A glutamine on one strand of the target offered a binder both its side chain and its backbone as hydrogen-bond partners. That target was actin-depolymerizing factor 1 from the grass family, Poaceae, and the binder was a nanobody. All structures and binding effects described here were computed, not measured.

Target sequence: MSNSASGMAVCDECKLKFLELKAKRSFRFIVFKINEKVQQVVVDRLGQPGESYDDFTACLPADECRYAVFDFDFVTDENCQKSKIFFISWAPDTSRVRSKMLYASSKDRFKRELDGIQVELQATDPSEMSMDIVKSRAL

Starting nanobody: EVQLVESGGGLVQAGESLRLSCAASGSLSIYENLGWYRQPPGKQREGVAAITSEGSIWYAESVKGRFAISKANAKNTVYLQMNSLRPEDTAVYYCKVRRDLFSYWGQGTQVTVSS

A model of the two together, with the target as the first chain:
């Protein structure tokens, strides 16, 4: 059986912090990165509950790939408060092709370690993560 | 790898309209995001409009109400209708498609809006 595209292993901290976000809403977002030296996905940054979507997007490097989860709060057309957990793959056009390939091939394995993702977004530039797009995917 | 060719640019007067086309060498139905970008003289490239495979549409605030993005999957073409053009819309316009984490760009078409 050929598994040449198997993804990176996932550091236990990633799963633990995600559970805190999901169960306790301890973080508004979590940024993850692949640490190639240890060949694992690791936590890069924890977003505090009071941070905004703009604070989150400002954390993303202009020329490096990241994964992230964001706990998005919104109001439905029926005036109900709801939230959805977004999984975001950030792979800017200026990042190295090898890094993009690594993040693309590791994405499905990493997502499967994070139970409760409701929406997936993929972005290669900031316009693909605009608030209008996020809202349309939430509804 | 898809090839994208923009057309429909040119020199126009303020207040006039142009329609840009982006012809793809292959199916557009496999791409999750299709968009138009522009690079004004001496400035960084900026997003103008996008349409997702799910039908969501986004516009930059500076073009809302004046520009409209659309696609024709049967023709493998993305369009940008630009109405009420202003001198500040002067730029090279690019189309871009994205599948997963990879994007493909066209070569660009020049739009120049004179007063």
């Amino acid at each position: 059986m050929s598994n040449s595209a198997s993804g990176m292993a996932v550091c236990d901290e990633c799963k633990l912090k995600f559970l805190e976000l999901k169960a306790k809403r301890s973080f508004r977002f979590i940024v993850f990165k692949i640490n190639e030296k240890v060949q694992q996905v690791v936590v890069d940054r924890l977003g505090q509950p009071g941070e905004s979507y703009d604070d989150f997007t400002a954390c993303l490097p202009a020329d490096e790939c990241r994964y992230a989860v964001f706990d998005f709060d919104f109001v439905t057309d029926e005036n109900c408060q709801k939230s959805k957990i977004f999984f975001i793959s950030w792979a800017p056009d200026t990042s190295r092709v090898r890094s993009k390939m690594l993040y693309a091939s590791s994405k499905d394995r990493f997502k499967r370690e994070l139970d409760g993702i409701q929406v997936e977004l993929q972005a290669t530039d900031p316009s693909e993560m605009s608030m209008d797009i996020v809202k349309s995917r939430a509804l | 790898e898809v090839q994208l060719v923009e057309s429909g640019g040119g020199l126009v007067q303020a207040g006039e309209s142009l329609r840009l086309s982006c012809a793809a060498s292959g199916s557009l139905s496999i791409y999750e995001n299709l968009g138009w970008y522009r690079q004004p003289p001496g400035k960084q490239r900026e997003g103008v409009a996008a349409i997702t495979s799910e039908g969501s549409i986004w516009y930059a605030e500076s073009v809302k109400g004046r520009f409209a993005i659309s696609k024709a999957n049967a023709k493998n073409t993305v369009y940008l209708q630009m109405n009420s053009l202003r001198p500040e819309d002067t730029a090279v316009y690019y189309c871009k498609v994205r599948r997963d984490l990879f994007s493909y760009w066209g070569q660009g078409t020049q739009v120049t809006v004179s007063s």

Numbering runs sequentially along each chain, without an antibody scheme. The glutamine was the target's Gln122, and near it lay the acidic Asp93, Asp125 and Glu128. The nanobody met this surface with all three CDR loops and some framework residues. Each round changed the working design, meaning the best one up to that point.

## Round 1: position 103

Computed against the starting design, p.Ser103Asn was strongly negative for binding. Ser103, in CDR3, had hydrogen-bonded to the target's Asp93 and Thr124. With asparagine there, the complex could not be modelled reliably. The longer amide may not have fitted where a small hydroxyl did, and serine stayed.

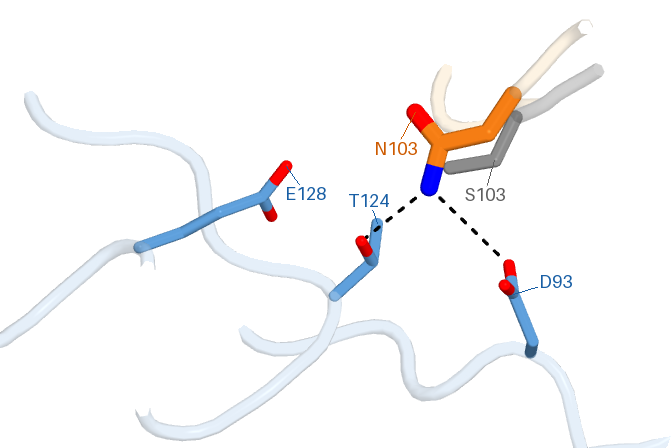
Close-up of p.Ser103Asn, with the old side chain gray, the new one orange, and target Asp93, Thr124 and Glu128 blue. Only one of the repeated predictions is pictured each time, with dashes for its possible hydrogen bonds; some don't hold up in repeat predictions, and the text doesn't count them.

## Round 2: position 32

The mutation p.Glu32Gln, in CDR1, was predicted to disfavor binding. Glu32 had only grazed the target's Gln122, and glutamine made no lasting contact. Elsewhere, binder Asp100 lost its salt bridge to target Lys107. So marginal a position offered little direct explanation for the loss, and glutamate was retained.

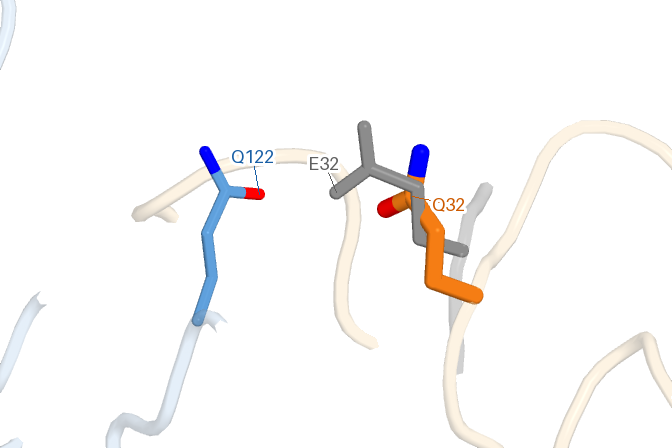
The site of p.Glu32Gln beside target Gln122.

## Round 3: position 58

After p.Trp58Arg, the predicted affinity was much higher. This CDR2 tryptophan had lain against the target's Ser127, Ser130, Asp132 and Ile133, with a hydrogen bond to Ser130. Arginine kept only the packing on Ile133.

Elsewhere in the binder, Asn33 gained a hydrogen bond to target Glu128 and Trp105 settled against target Asp93, while Arg98 and Ser103 each lost a hydrogen bond. A positive charge might have suited this acidic surface, but the contacts did not account for so large a gain. Arg58 entered the working design.

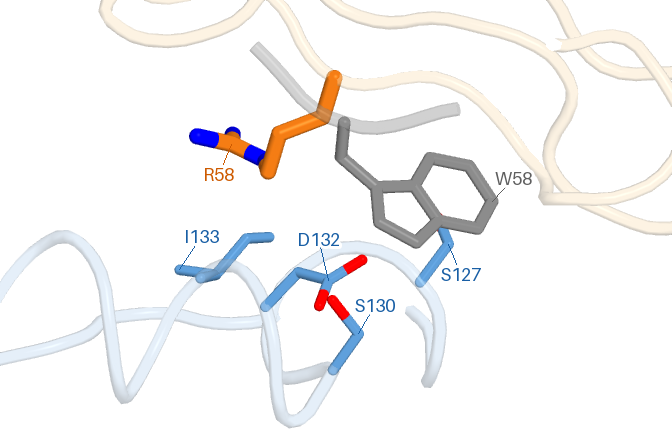
Close-up of p.Trp58Arg with target Ser127, Ser130, Asp132 and Ile133.

## Round 4: position 33

For p.Asn33Ile, the prediction was binding greatly weakened relative to the working design. Asn33, in CDR1, had been hydrogen-bonded to the target's Glu128, and the isoleucine variant gave no trustworthy docked structure. A hydrocarbon side chain cannot donate that bond, which was a plausible cause. Asparagine stayed.

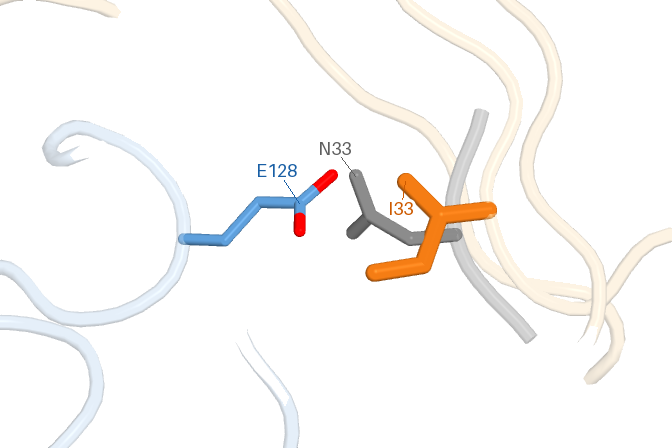
The mutation p.Asn33Ile next to target Glu128.

## Round 5: position 101

The modelled outcome of p.Leu101Phe for engagement of the target was a loss. Leu101, in CDR3, had nestled among the target's Ser89, Ala91, Tyr103, Ala104 and Gln122. Phenylalanine touched all of these and reached Lys107 too, but its backbone hydrogen bond to target Lys100 disappeared, as did the salt bridge from binder Asp100 to Lys107. The ring probably fitted the pocket less well despite its wider reach, and leucine was kept.

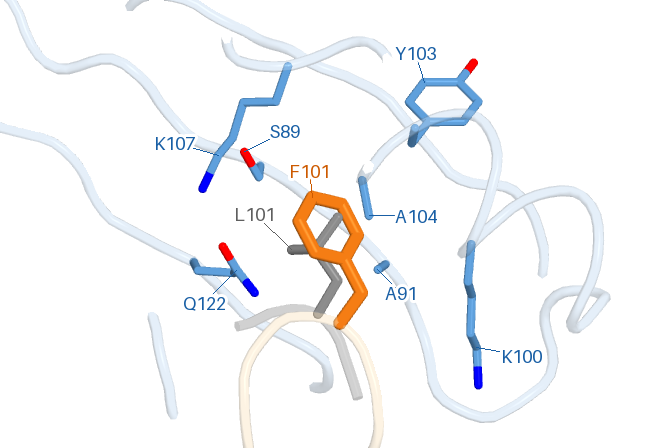
Close-up of p.Leu101Phe among target Ser89, Ala91, Lys100, Tyr103, Ala104, Lys107 and Gln122.

## Round 6: position 98

Against the working design, p.Arg98Gln was computed to be negative for binding. Glutamine preserved this CDR3 position's packing on target Gln122 and Thr124 and its hydrogen bond to the Gln122 backbone. However, arginine's salt bridge to target Glu128 became a neutral hydrogen bond.

Other contacts shifted both ways: binder Lys64 regained a salt bridge to target Asp132, for example, while binder Asp100 lost its own to Lys107. Giving up the charge while keeping much of the bulk may have been a poor trade. Arginine remained.

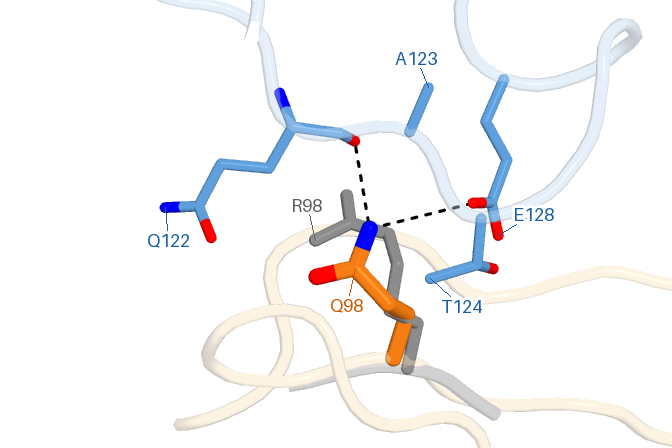
The mutation p.Arg98Gln with target Gln122, Thr124 and Glu128.

## Round 7: position 56

Within CDR2, p.Ser56Ala was predicted to favor binding. Serine had hydrogen-bonded to target Ser136 in the starting model, but by now it had no stable contact, and alanine made none either. Instead, the nearby binder Arg58 gained a hydrogen bond to Ser136. The benefit therefore seemed indirect, perhaps a small adjustment of the loop. Ala56 was carried forward.

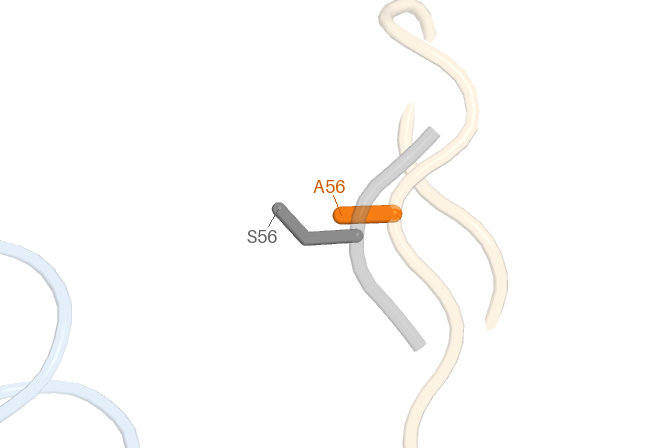
Close-up of p.Ser56Ala, with no target residue near enough to be drawn.

## Round 8: positions 58 and 98

After p.Arg58Trp/p.Arg98Ser, the expected affinity was higher. The restored tryptophan gave up arginine's hydrogen bond to target Ser136 and again covered Ser127, Ser130, Asp132 and Ile133. Ser98 replaced arginine's packing and salt bridge with hydrogen bonds to target Gln122 and Glu128.

CDR1 also engaged Gln122: binder Glu32 packed against it, and binder Asn33 switched its hydrogen bond from Glu128 to the Gln122 backbone. Binder Thr52 met target Ile133, while the salt bridge to Lys107 and the backbone bond to Lys100 were lost. A small residue at 98 may have let the loops settle differently, but neither mutation was tested alone in this background. Both joined the working design.

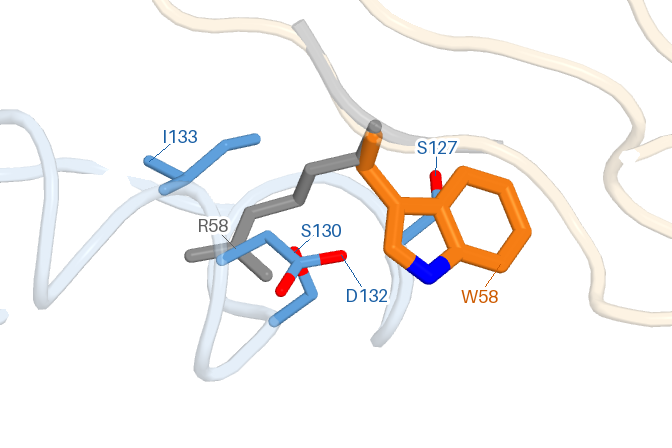
Close-up of p.Arg58Trp with target Ser127, Ser130, Asp132 and Ile133, the old binder laid onto the new pose.

## Round 9: positions 101 and 102

With p.Leu101Lys/p.Phe102Ile, binding was predicted to be far weaker than in the working design. Leu101 had filled its pocket, and Phe102 had rested on the target's helical Val97, Lys100 and Met101. The double mutant could not be placed on the target with confidence. Either a charge in the pocket or the missing aromatic ring could have been responsible, and both mutations were dropped.

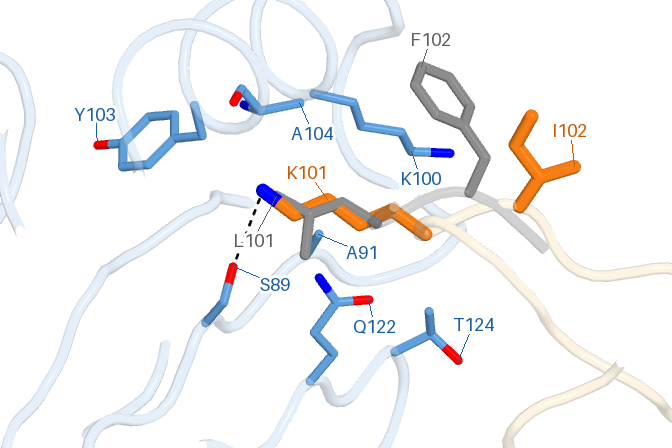
The pair p.Leu101Lys/p.Phe102Ile near target Ser89, Ala91, Lys100, Tyr103, Ala104 and Gln122.

## Round 10: position 32

The predicted outcome of p.Glu32Gln in this background was essentially no change. Glutamate now packed on target Gln122, and the similarly shaped glutamine did likewise, so that contact apparently needed no charge. The contrast with round 2 suggested that a mutation's effect depended on the design around it. Glu32 stayed.

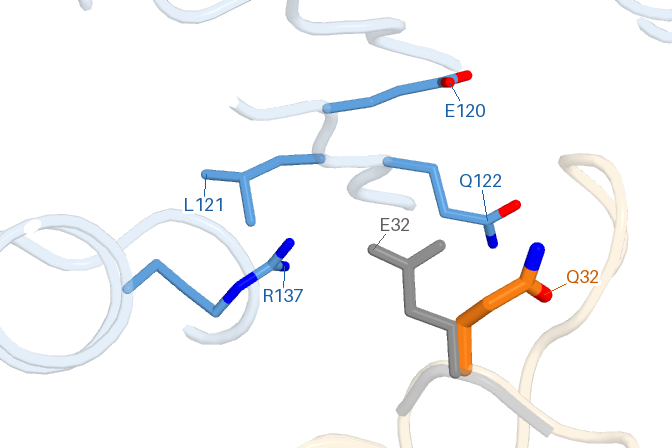
Close-up of p.Glu32Gln with target Glu120, Leu121, Gln122 and Arg137.

## Round 11: position 58

Computed against the working design, p.Trp58Tyr was about flat for binding. Tyrosine preserved the packing on target Ser127, Ser130 and Ile133, losing only Asp132. A smaller aromatic ring seemed sufficient here, and Ile133 was the one contact shared by all three residues tried. Tryptophan was retained.

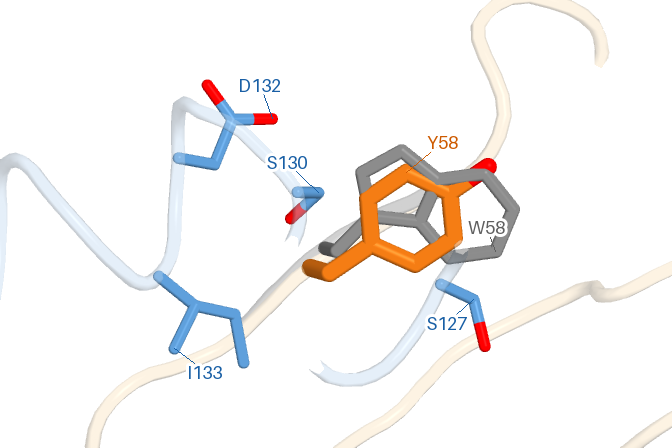
The mutation p.Trp58Tyr against target Ser127, Ser130, Asp132 and Ile133.

## Round 12: positions 98 and 100

Together in CDR3, p.Ser98Arg/p.Asp100Tyr were predicted to disfavor binding. Arg98 recovered its salt bridge to target Glu128 and its packing on Gln122 and Thr124. Tyr100 gave up aspartate's backbone hydrogen bond to Gln122, instead bonding to the backbone of target Ala104 and packing on Ala104 and Lys107.

Meanwhile, binder Glu32 and Asn33 lost their hold on Gln122, and binder Ala56 left target Ile133. The added bulk may have displaced these neighbors, though the blame could not be divided between the mutations. Neither was kept.

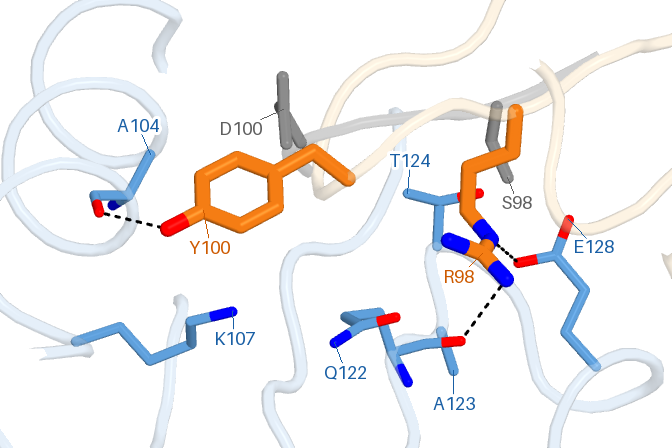
Close-up of p.Ser98Arg/p.Asp100Tyr with target Ala104, Lys107, Gln122, Thr124 and Glu128.

## Round 13: position 33

After p.Asn33Met, the modelled affinity was lower. Methionine packed on target Glu128 and Ile133 but could not replace asparagine's hydrogen bond to the Gln122 backbone. Binder Ser98 and Leu101 also lost their hydrogen bonds to Gln122. Taken with the isoleucine result, this suggested a position that needed a polar side chain, and Asn33 remained.

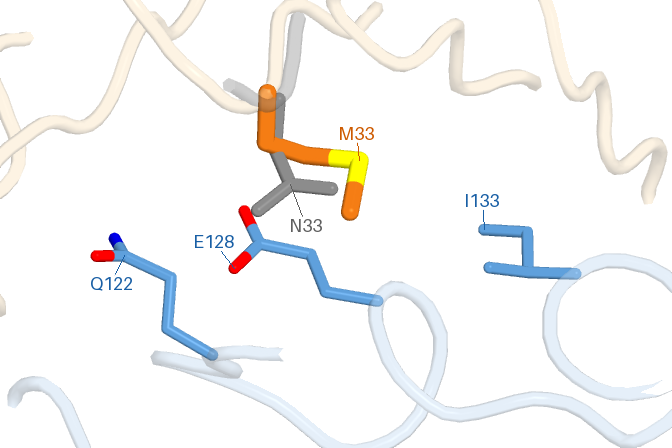
The mutation p.Asn33Met with target Gln122, Glu128 and Ile133.

## Round 14: position 101

For p.Leu101Ser, the computed verdict was sharply weakened binding. Serine lost all of leucine's pocket contacts, along with its backbone hydrogen bond to target Gln122, and touched only target Lys100. Binder Ser98 also let go of Gln122. The small polar side chain presumably left the pocket unfilled, so leucine stayed.

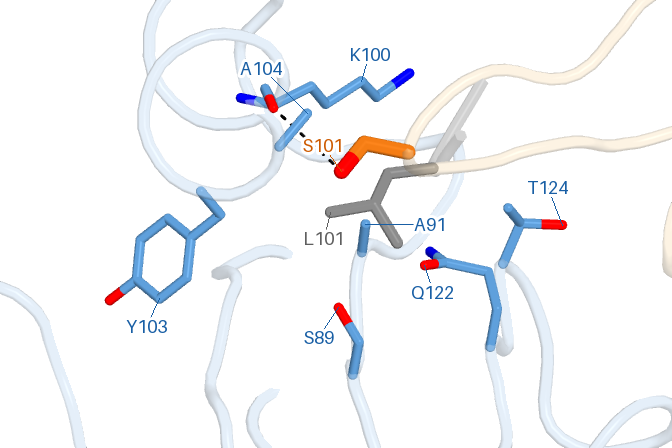
Close-up of p.Leu101Ser among target Ser89, Ala91, Lys100, Tyr103, Ala104 and Gln122.

## Round 15: position 101

The expected outcome of p.Leu101Glu was a loss in target engagement. Glutamate hydrogen-bonded to target Ser89, formed a salt bridge with Lys107, and packed on Ala91, Lys100, Ala104 and Gln122. Yet the contact with target Tyr103 went, as did the hydrogen bonds to Gln122 from this backbone and from binder Ser98. Binder Phe102 also left target Val97.

Glutamate's length and polar partners may explain why it cost less than serine, but they apparently did not make up for leucine's hydrophobic fit. The mutation was discarded.

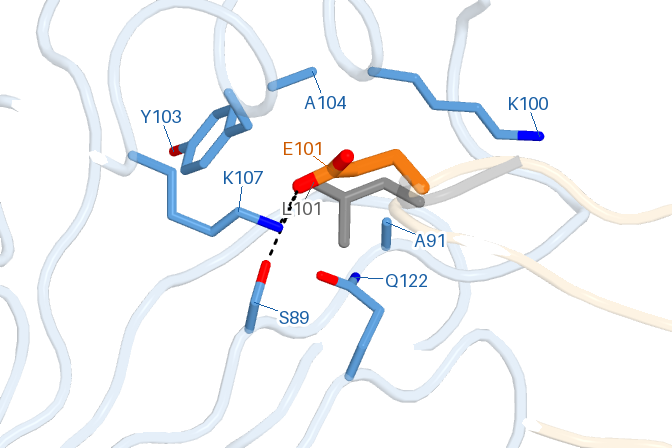
The mutation p.Leu101Glu with target Ser89, Ala91, Tyr103, Ala104, Lys107 and Gln122.

## Round 16: position 57

Relative to the working design, p.Ile57Thr was computed to be roughly neutral for binding. Both side chains at this CDR2 position merely brushed target Asp132 and Ile133, although binder Ala56 lost its packing on Ile133. The position seemed too peripheral for polarity to matter much, and isoleucine was kept.

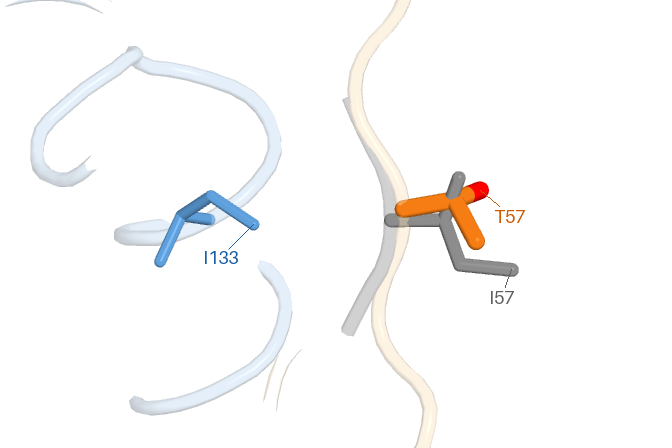
Close-up of p.Ile57Thr beside target Ile133.

## Round 17: position 32

In CDR1, p.Glu32Met had about a neutral predicted influence on binding. Methionine only skimmed target Gln122, where glutamate had packed. Binder Asn33 gained a hydrogen bond to target Glu128 while binder Ser98 lost one to Gln122, changes that may have offset each other. Glu32 remained.

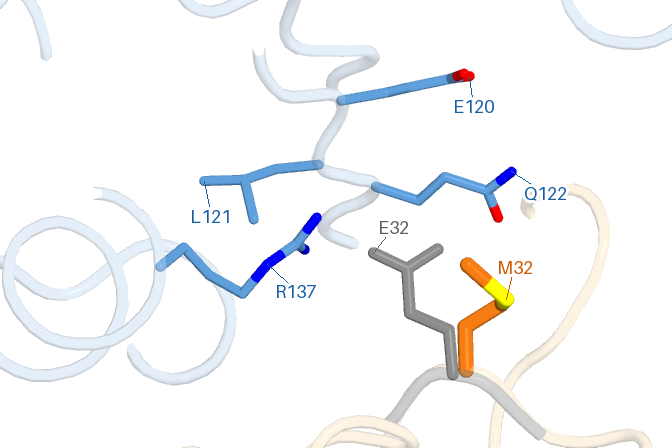
The mutation p.Glu32Met with target Glu120, Leu121, Gln122 and Arg137.

## The resulting design

The best design overall was the one reached in round 8. With Trp58 restored, it differed from the start only by p.Ser56Ala/p.Arg98Ser. It was predicted to bind far better than the starting nanobody, and its interface was modelled with confidence.

Final nanobody: EVQLVESGGGLVQAGESLRLSCAASGSLSIYENLGWYRQPPGKQREGVAAITSEGAIWYAESVKGRFAISKANAKNTVYLQMNSLRPEDTAVYYCKVSRDLFSYWGQGTQVTVSS

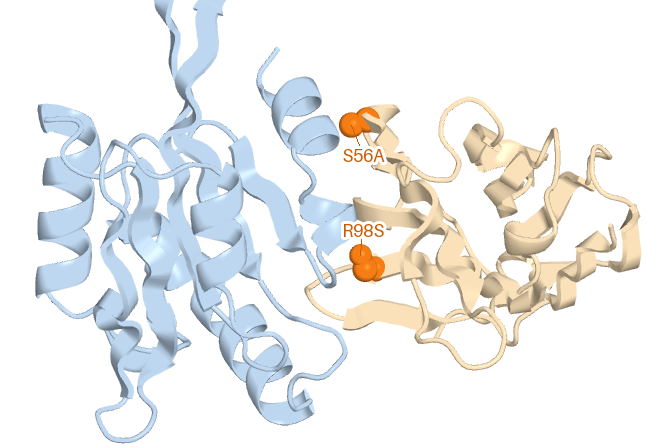
The whole final complex, with the target pale blue, the binder pale orange, and side chains that differ from the start as orange spheres.

## What the target wanted

The predictions favored a medium-sized aliphatic side chain at binder position 101, filling the pocket of target Ser89, Ala91, Tyr103, Ala104 and Gln122. Leucine outperformed aromatic, small polar and acidic replacements. Beside it, binder Phe102 covered target Val97, Lys100 and Met101, though it was never varied alone.

Around target Gln122, Thr124, Glu128 and Asp93, the predictions favored compact hydrogen-bonding residues: Asn33, Ser103 and, in combination with Trp58, Ser98. Binder Tyr37 and Lys96 bonded to this acidic region too, while binder Glu54 and Lys64 paired with target Arg137 and Asp132, but none of these four was tested.

Near target Ile133, the models favored alanine over serine at binder position 56. The preference at 58 depended on context: arginine led in the starting background, while tryptophan and tyrosine were comparable in the final one. There, positions 32 and 57 tolerated the substitutions tried.

The changes to avoid, by these predictions, were hydrophobic residues at 33, asparagine at 103, glutamine in place of arginine at 98, a bulky pair at 98 and 100, and any of the tested replacements for Leu101, even those that added a salt bridge or extra packing.